Biochemist: The target is glutaredoxin-3 from Clostridia: MKKIEMYTSDTCPNCTKLKEYLNQNNIEYIEYNISKSSEHKRNLIKEGFLSVPVMKIDEDYVLGFDVPRIKQLLNI

The starting design is a 77-residue minibinder: SDEEPLPPYLDGYVAPPLTREDRRMALEEIRELMRENRDSEDLRRLAREARRALRRDDMARVIRKLRVALRRAEALA

In silico complex, binder last:
């Protein structure tokens, strides 16, 4: 099973849509909400991003709300 | 130079224009670096450089400077 992580924030409509998509497909993930943790915000920046959502699926990244790329990486 | 290239998986990444929220987040990180690392000339210089890059809308440089600064700040903690 691939490890799925997602960086989100409290004021992020695309994050809400992405969570809804994953939940509808019974896909589990680890959420890092940068509004709730300065450490998560700093980790996002160290990964090279200043925007959310960002998904990490094993070693691959998905920027924004990109369902086609998610389907490809998860074989669904 | 203290600039670090973006990670290989971001090579060729074309950042979308910064939103007001993205700029505010970058600026707050710059301010937090200054507050938390007052005794570090290196971190103060990196923070000033990141702020200068932000004023010029040079997003790639903002990210590079902040990544270096955050990693160095962690090494000092």
């Amino acid at each position: 099973m691939k490890k799925i992580e997602m960086y989100t924030s409290d004021t992020c409509p695309n994050c809400t849509k992405l969570k809804e998509y994953l939940n509808q497909n019974n896909i589990e993930y680890i959420e890092y909400n940068i509004s709730k943790s300065s450490e998560h915000k700093r980790n996002l920046i160290k990964e090279g991003f200043l925007s959310v959502p960002v998904m990490k699926i094993d070693e691959d990244y998905v920027l924004g709300f990109d369902v086609p790329r998610i389907k490809q990486l998860l074989n669904i | 130079s203290d600039e670090e290239p973006l990670p290989p998986y971001l090579d060729g990444y074309v950042a979308p224009p910064l939103t007001r929220e993205d700029r505010r987040m970058a600026l707050e990180e710059i301010r937090e670096l200054m507050r938390e690392n007052r005794d570090s000339e290196d971190l103060r210089r990196l923070a000033r450089e990141a702020r200068r890059a932000l004023r010029r809308d040079d997003m790639a440089r903002v990210i590079r400077k902040l990544r270096v600064a955050l990693r160095r700040a962690e090494a000092l903690a």

Where do they meet?

Structural biologist: The target offers a helix bearing Lys41, Arg42, Ile45, Lys46 and Glu47, a loop with Gly48, Phe49 and Leu50, and strand residues Tyr61 and Leu63. The binder covers this hydrophobic patch and its charged rim with helices 1 and 3 and an N-terminal loop. All structures and binding outcomes here are computed predictions, not measurements.

Biochemist: Binder Leu10 rests on target Gly48 and Phe49, and binder Met25 on target Lys41 and Leu50. How would L10A+M25E change engagement?

Structural biologist: It weakens predicted engagement. Ala10 only grazes target Arg69, while Glu25 forms a salt bridge with target Lys41 but leaves Leu50. The new charge pair probably cannot repay the lost hydrophobic packing.

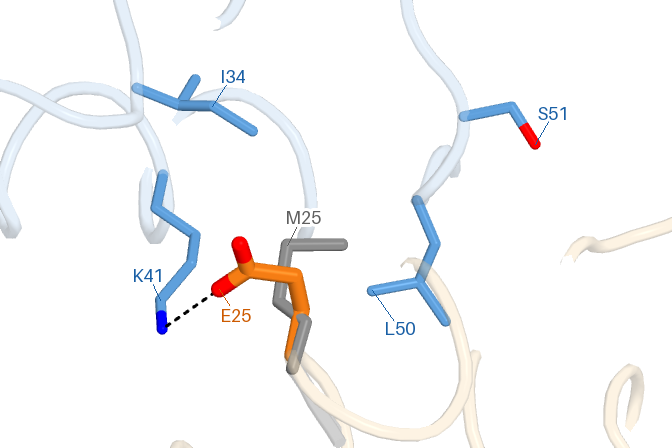
M25E beside target Ile34, Lys41, Leu50 and Ser51, with the old side chain gray, the new one orange and target residues blue. Here and below, any dashes link polar atoms that lie close in one sampled model; some don't hold up in repeat predictions, and the text doesn't count them.

Biochemist: Binder Asp22 skims target Leu50 and Ser51, and binder Leu70 lies against target Arg42, Ile45 and Lys46. If we make D22E+L70I, do we lose affinity?

Structural biologist: No, predicted affinity rises greatly, making this the best design so far. Ile70 keeps the same partners, Glu22 reaches target Leu50, and binder Met25 adds target Ile34 and Leu44. Glutamate's extra length may help seat helix 1, though neither substitution is isolated.

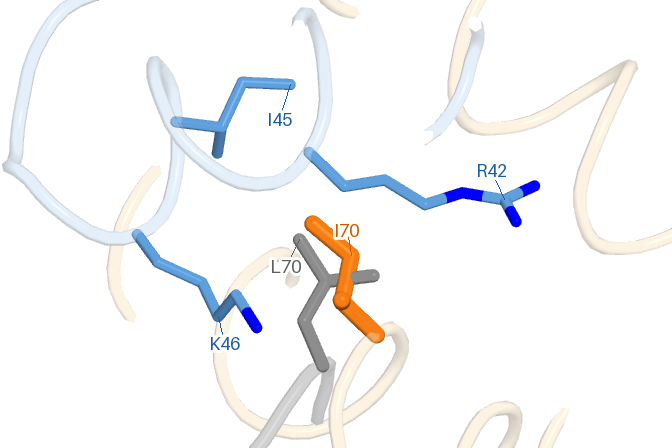
L70I beside target Arg42, Ile45 and Lys46.

Biochemist: Binder Glu4 has no steady contact, Glu28 brushes target Lys41, and binder Arg67 hydrogen-bonds to the backbone of target Lys46. Is binding preserved in the E4A+E28R+R67Y variant?

Structural biologist: No, predicted binding is reduced. Tyr67 touches target Lys46 without the hydrogen bond, and Arg28 puts positive charge near target Lys41. Either could contribute.

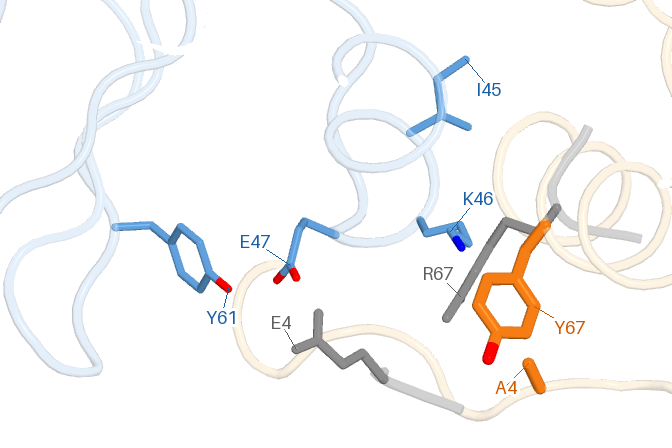
R67Y and E4A with target Ile45, Lys46, Glu47 and Tyr61.

Biochemist: Binder Glu22 leans on target Leu50, which binder Val62 grazes, while Arg67 holds the target backbone. Is E22Q+V62A+R67H a better binder than the best design so far?

Structural biologist: No, it is predicted to be poorer. Gln22 and His67 keep the old contacts, hydrogen bond included, and Ala62 loses only a marginal one, so the contacts do not explain this.

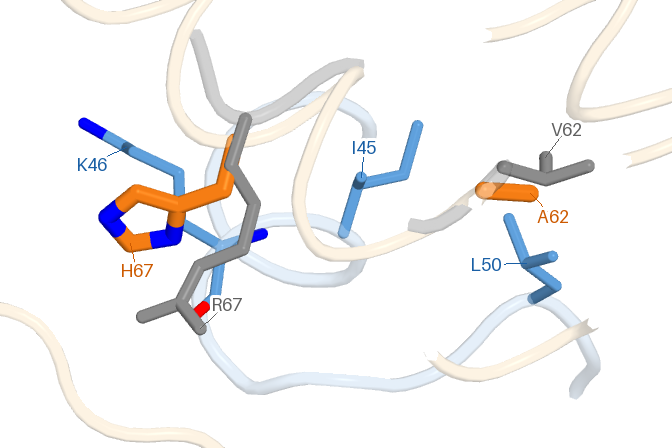
R67H and V62A with target Ile45, Lys46 and Leu50.

Biochemist: On helix 3, Met59 hardly reaches target Leu50, and Glu74 pairs with target Lys46. Following M59K+E74W, how does the binder compare?

Structural biologist: It is predicted to bind better and becomes the best design so far. Neither new residue has a steady contact, but binder Tyr9 gains a hydrogen bond to target Glu47, and Leu10 settles on target Gly48. The benefit may be indirect.

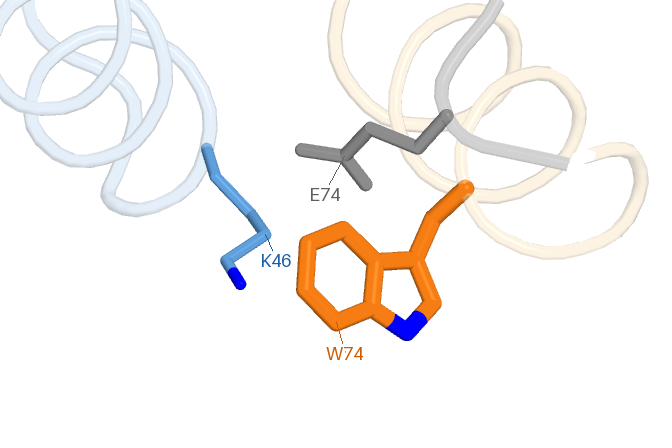
E74W with target Lys46.

Biochemist: Binder Met25 nestles among target Ile34, Lys41, Leu44, Ile45 and Leu50, while binder Leu33 brushes target Arg42. How would M25K+L33E change engagement?

Structural biologist: It weakens predicted engagement severely, and no reliable arrangement of the complex emerges. Burying lysine's charge in a hydrophobic pocket beside target Lys41 is a likely cause, although Glu33 may contribute.

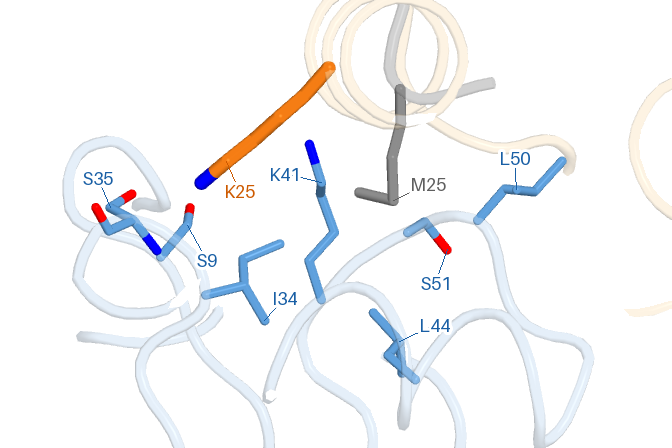
M25K, overlaid on the earlier design's pose, with target residues including Ile34, Lys41, Leu44 and Leu50.

Biochemist: Binder Glu32 pairs with target Lys41, and Arg67 bonds to the backbone of target Lys46. If we make E32D+R67M, do we lose affinity?

Structural biologist: Yes, predicted affinity falls sharply. Asp32 keeps the salt bridge, while Met67 touches target Lys46 and Gly48 but cannot donate the hydrogen bond. Binder Tyr9 also shifts from target Glu47 to Gly48, suggesting a disturbance that reaches the loop.

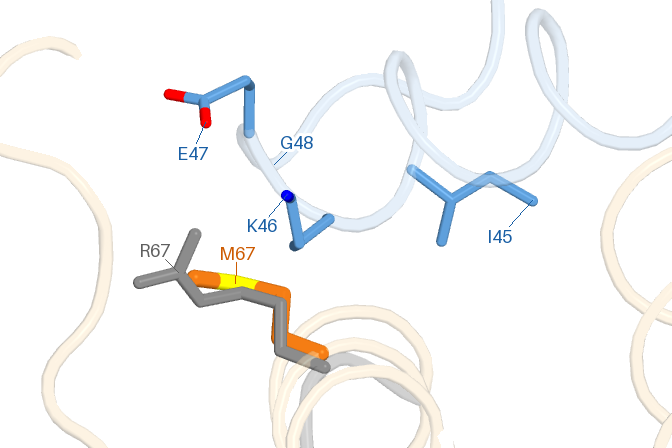
R67M beside target Ile45, Lys46, Glu47 and Gly48.

Biochemist: Binder Glu21 grazes target Leu50, and Glu29 pairs with target Lys41 and Arg42 while covering Ile45. Is binding preserved in E21L+E29D?

Structural biologist: No, predicted binding is greatly reduced. Leu21 finds no steady partner, Asp29 loses target Arg42, and binder Met25 and Ala26 lose target Leu44 and Leu50, respectively. Aspartate may be too short to keep helix 1 seated, but losing Glu21 could matter too.

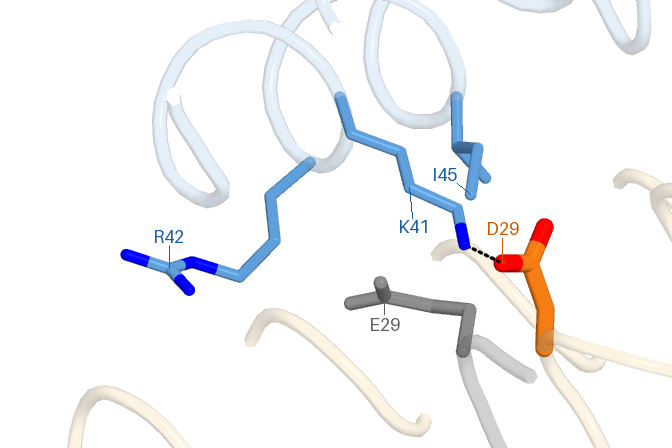
E29D beside target Lys41, Arg42 and Ile45.

Biochemist: Binder Tyr9 hydrogen-bonds to target Glu47 and lies against Phe49 and Tyr61, while binder Leu10 covers target Gly48 and Phe49. Following Y9R+L10A, how does binding compare?

Structural biologist: It is predicted to be worse. Neither new residue holds the target, and binder Tyr13 lets go too. The loop probably needs these hydrophobic side chains, or at least leucine, to stay anchored.

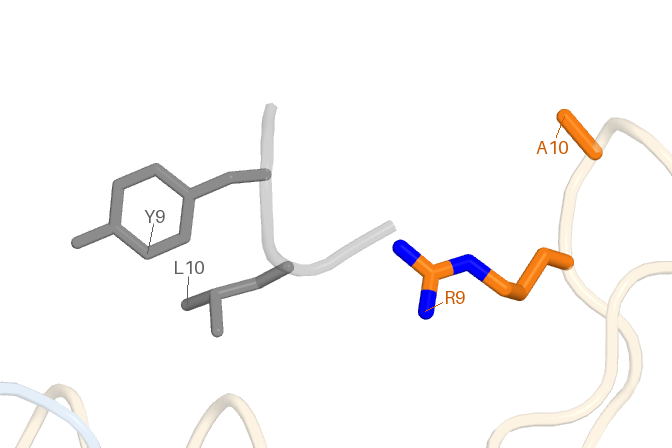
Y9R and L10A, with the old binder overlaid on the new pose.

Biochemist: Binder Tyr13 touches target Phe49 and Leu63 and bonds to Leu50's backbone. Binder Glu22 meets that same leucine, and Glu29 pairs with target Lys41 and Arg42. Is Y13F+E22L+E29F a better binder?

Structural biologist: No, it is predicted to be poorer. All the new residues make packing contacts, but the hydrogen bond and those salt bridges disappear, and binder Met25 loses target Lys41 and Ile45. Added hydrophobicity apparently does not make up for the altered fit.

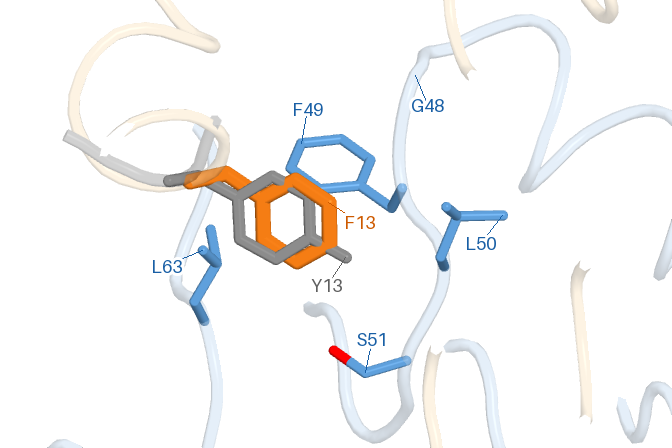
Y13F beside target Gly48, Phe49, Leu50, Ser51 and Leu63.

Biochemist: Binder Glu29 still has those salt bridges, Ile70 touches target Arg42, Ile45 and Lys46, and binder Trp74 has no steady partner. How would E29Q+I70L+W74E change engagement?

Structural biologist: It strengthens predicted engagement, giving the new best design so far. Gln29 retains only target Ile45, Leu70 keeps the same partners, and Glu74 regains target Lys46. Binder Glu21 now meets target Ser51 and bonds to Val52's backbone, while binder Glu32 picks up target Arg42. These gains may outweigh the lost salt bridges.

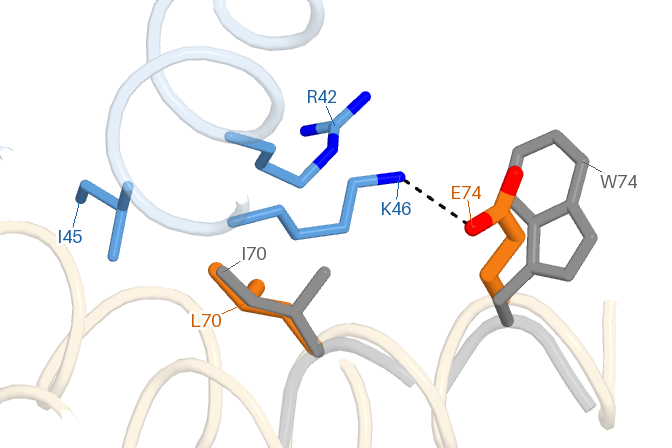
I70L and W74E with target Arg42, Ile45 and Lys46.

Biochemist: Binder Glu22 rests on target Leu50, and Arg67 bonds to target Lys46. If we make E22L+R67H, do we lose affinity?

Structural biologist: Yes, predicted affinity falls steeply, with no trustworthy pose to explain why. Each substitution also appears in an earlier, poorer variant, but never alone.

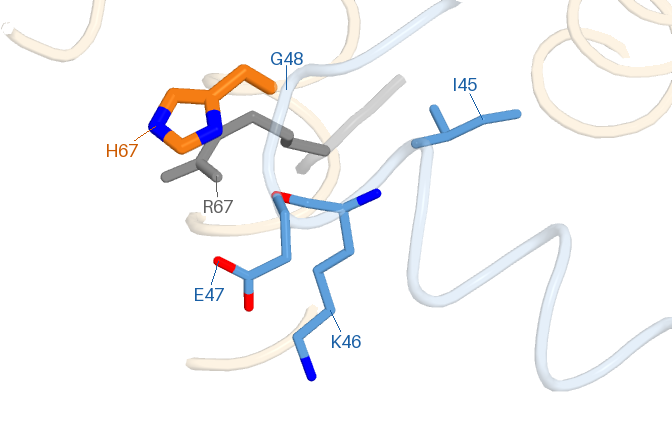
R67H with target Ile45, Lys46, Glu47 and Gly48.

Biochemist: Binder Tyr13 contacts target Phe49, Leu50 and Leu63, and binder Glu28 skims target Lys41. Is binding preserved in Y13R+E28R?

Structural biologist: No, predicted binding is reduced. Arg28 remains peripheral, Arg13 has no steady contact, and binder Tyr9 moves from target Glu47 to Gly48 and Leu63. The ring at position 13 probably helps keep the loop in register.

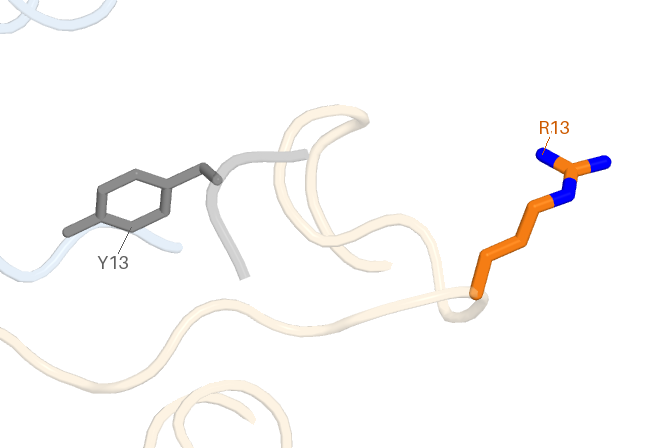
Y13R, with the old binder overlaid on the new pose.

Biochemist: Binder Tyr9 contacts target Glu47, Phe49 and Tyr61, while Arg52 on binder helix 2 has no steady partner. Is Y9R+R52K a better binder?

Structural biologist: No, they are predicted to be on par, so it is not carried forward. Lys52 stays uninvolved. Arg9 loses target Phe49 but keeps Tyr61 and the bond to Glu47's backbone, adding a salt bridge with that glutamate. This tolerance suggests that losing binder Leu10 matters in Y9R+L10A, although the backgrounds differ.

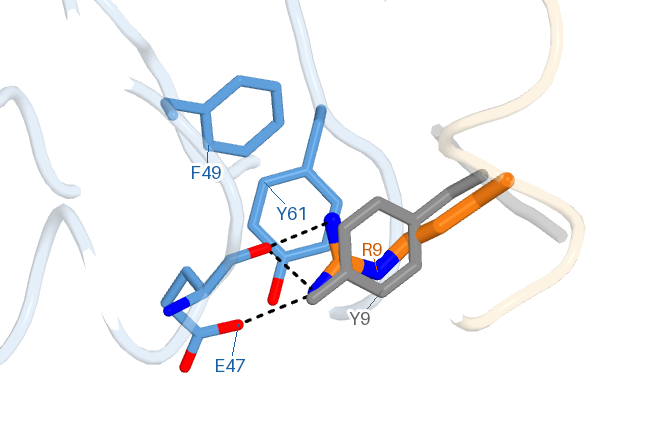
Y9R beside target Glu47, Phe49 and Tyr61.

Biochemist: Binder Glu32 pairs with target Lys41 and Arg42, and binder Ile63 covers target Gly48 and Leu50. Following E32K+I63K, how does binding compare?

Structural biologist: It is predicted to be far worse, with no dependable pose. Lys32 would face like charges and Lys63 would bring charge onto a hydrophobic surface, so either could be responsible.

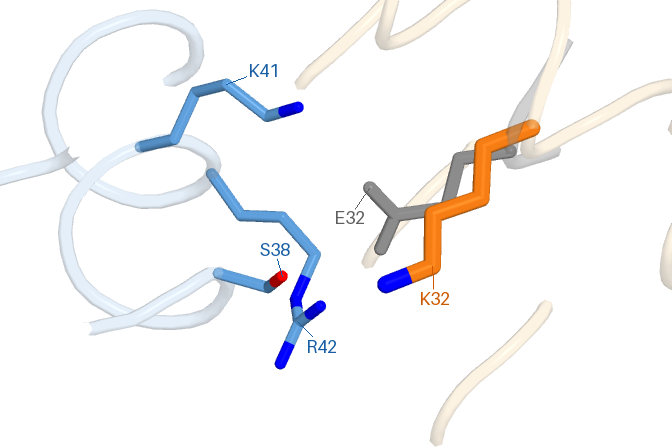
E32K, overlaid on the earlier design's pose, with target Ser38, Lys41 and Arg42.

Biochemist: Take binder Tyr13 again, against target Phe49 and Leu63, and binder Glu28, near target Lys41. How would Y13Q+E28G change engagement?

Structural biologist: It weakens predicted engagement. Neither replacement holds the target, and binder Tyr9 shifts just as it does with Arg13. That again points to the missing ring, though glycine may also destabilize helix 1.

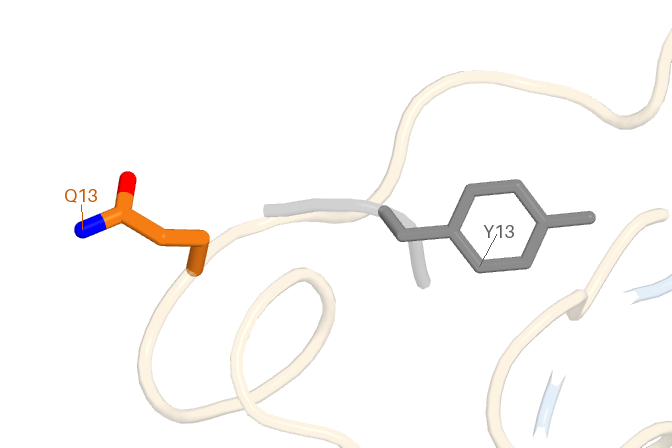
Y13Q, with the old binder overlaid on the new pose.

Biochemist: Binder Leu18, in the loop, grazes target Leu50, and Leu66 on helix 3 presses on target Ile45. If we make L18A+L66D, do we lose affinity?

Structural biologist: Yes, predicted affinity falls heavily, and the binder cannot be placed with confidence. A carboxylate against target Ile45 would shed water without gaining a polar partner, which seems the likelier cause.

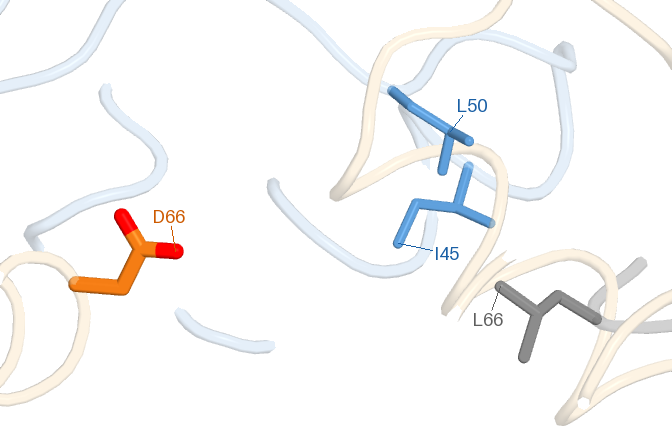
L66D, overlaid on the earlier design's pose, with target Ile45 and Leu50.

Biochemist: Binder Asp11, in the loop, has no steady contact, and Gln29 rests on target Ile45. Is binding preserved in D11N+Q29M?

Structural biologist: Yes, predicted binding is essentially preserved, and the best design so far stands. Asn11 stays uninvolved. Met29 adds target Lys41 and Arg42, but binder Met25 and Glu32 lose that lysine, so the changes may cancel.

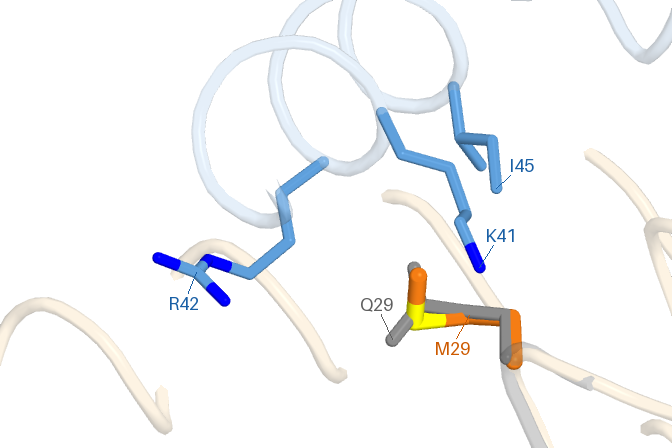
Q29M beside target Lys41, Arg42 and Ile45.

Biochemist: Binder Leu10 covers target Gly48 and Phe49, and binder Glu32 pairs with target Lys41 and Arg42. Is L10E+E32A a better binder?

Structural biologist: No, it is predicted to be much poorer. Both positions lose their contacts, and binder Tyr9 releases target Glu47. The variant probably suffers from losing a loop anchor and charge pairing together.

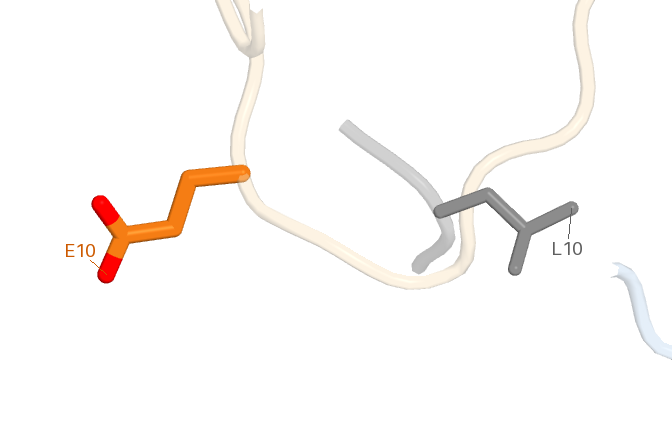
L10E, with the old binder overlaid on the new pose.

Biochemist: Which design is best overall?

Structural biologist: The E29Q+I70L+W74E variant: SDEEPLPPYLDGYVAPPLTREERRMALEQIRELMRENRDSEDLRRLAREARRALRRDDKARVIRKLRVALRRAEALA

Positions 70 and 74 are back to their original residues, so it differs from the start by D22E+E29Q+M59K. It is predicted to bind far better than the start, with a confidently modelled interface.

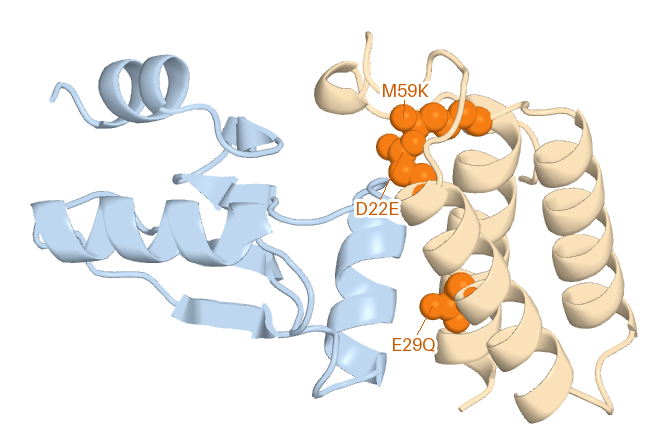
The final complex, with the target pale blue, the binder pale orange and side chains that differ from the start as orange spheres.

Biochemist: What does this target want from a binder?

Structural biologist: Because the substitutions come in groups, these lessons are inferences. The predictions favor hydrophobic cover for target Ile45 and Leu50, supplied by binder Met25, Ala26, Ile63, Leu66 and leucine or isoleucine at 70. In the binder's loop they favor Leu10 and Tyr13 against target Phe49, with tyrosine or arginine at 9 bonding to target Glu47.

Around that core, they favor binder Glu32 facing target Lys41 and Arg42, binder Arg67 at the backbone of target Lys46, and binder glutamates at 21 and 22 beside the target loop. Binder position 29 seems to need a long, flexible side chain more than a charge, and Glu74's salt bridge appears optional. The predictions argue against charge at binder positions 10, 25, 63 and 66, against shortening Leu10 or residues 29 and 32, and against replacing Tyr13 or Arg67.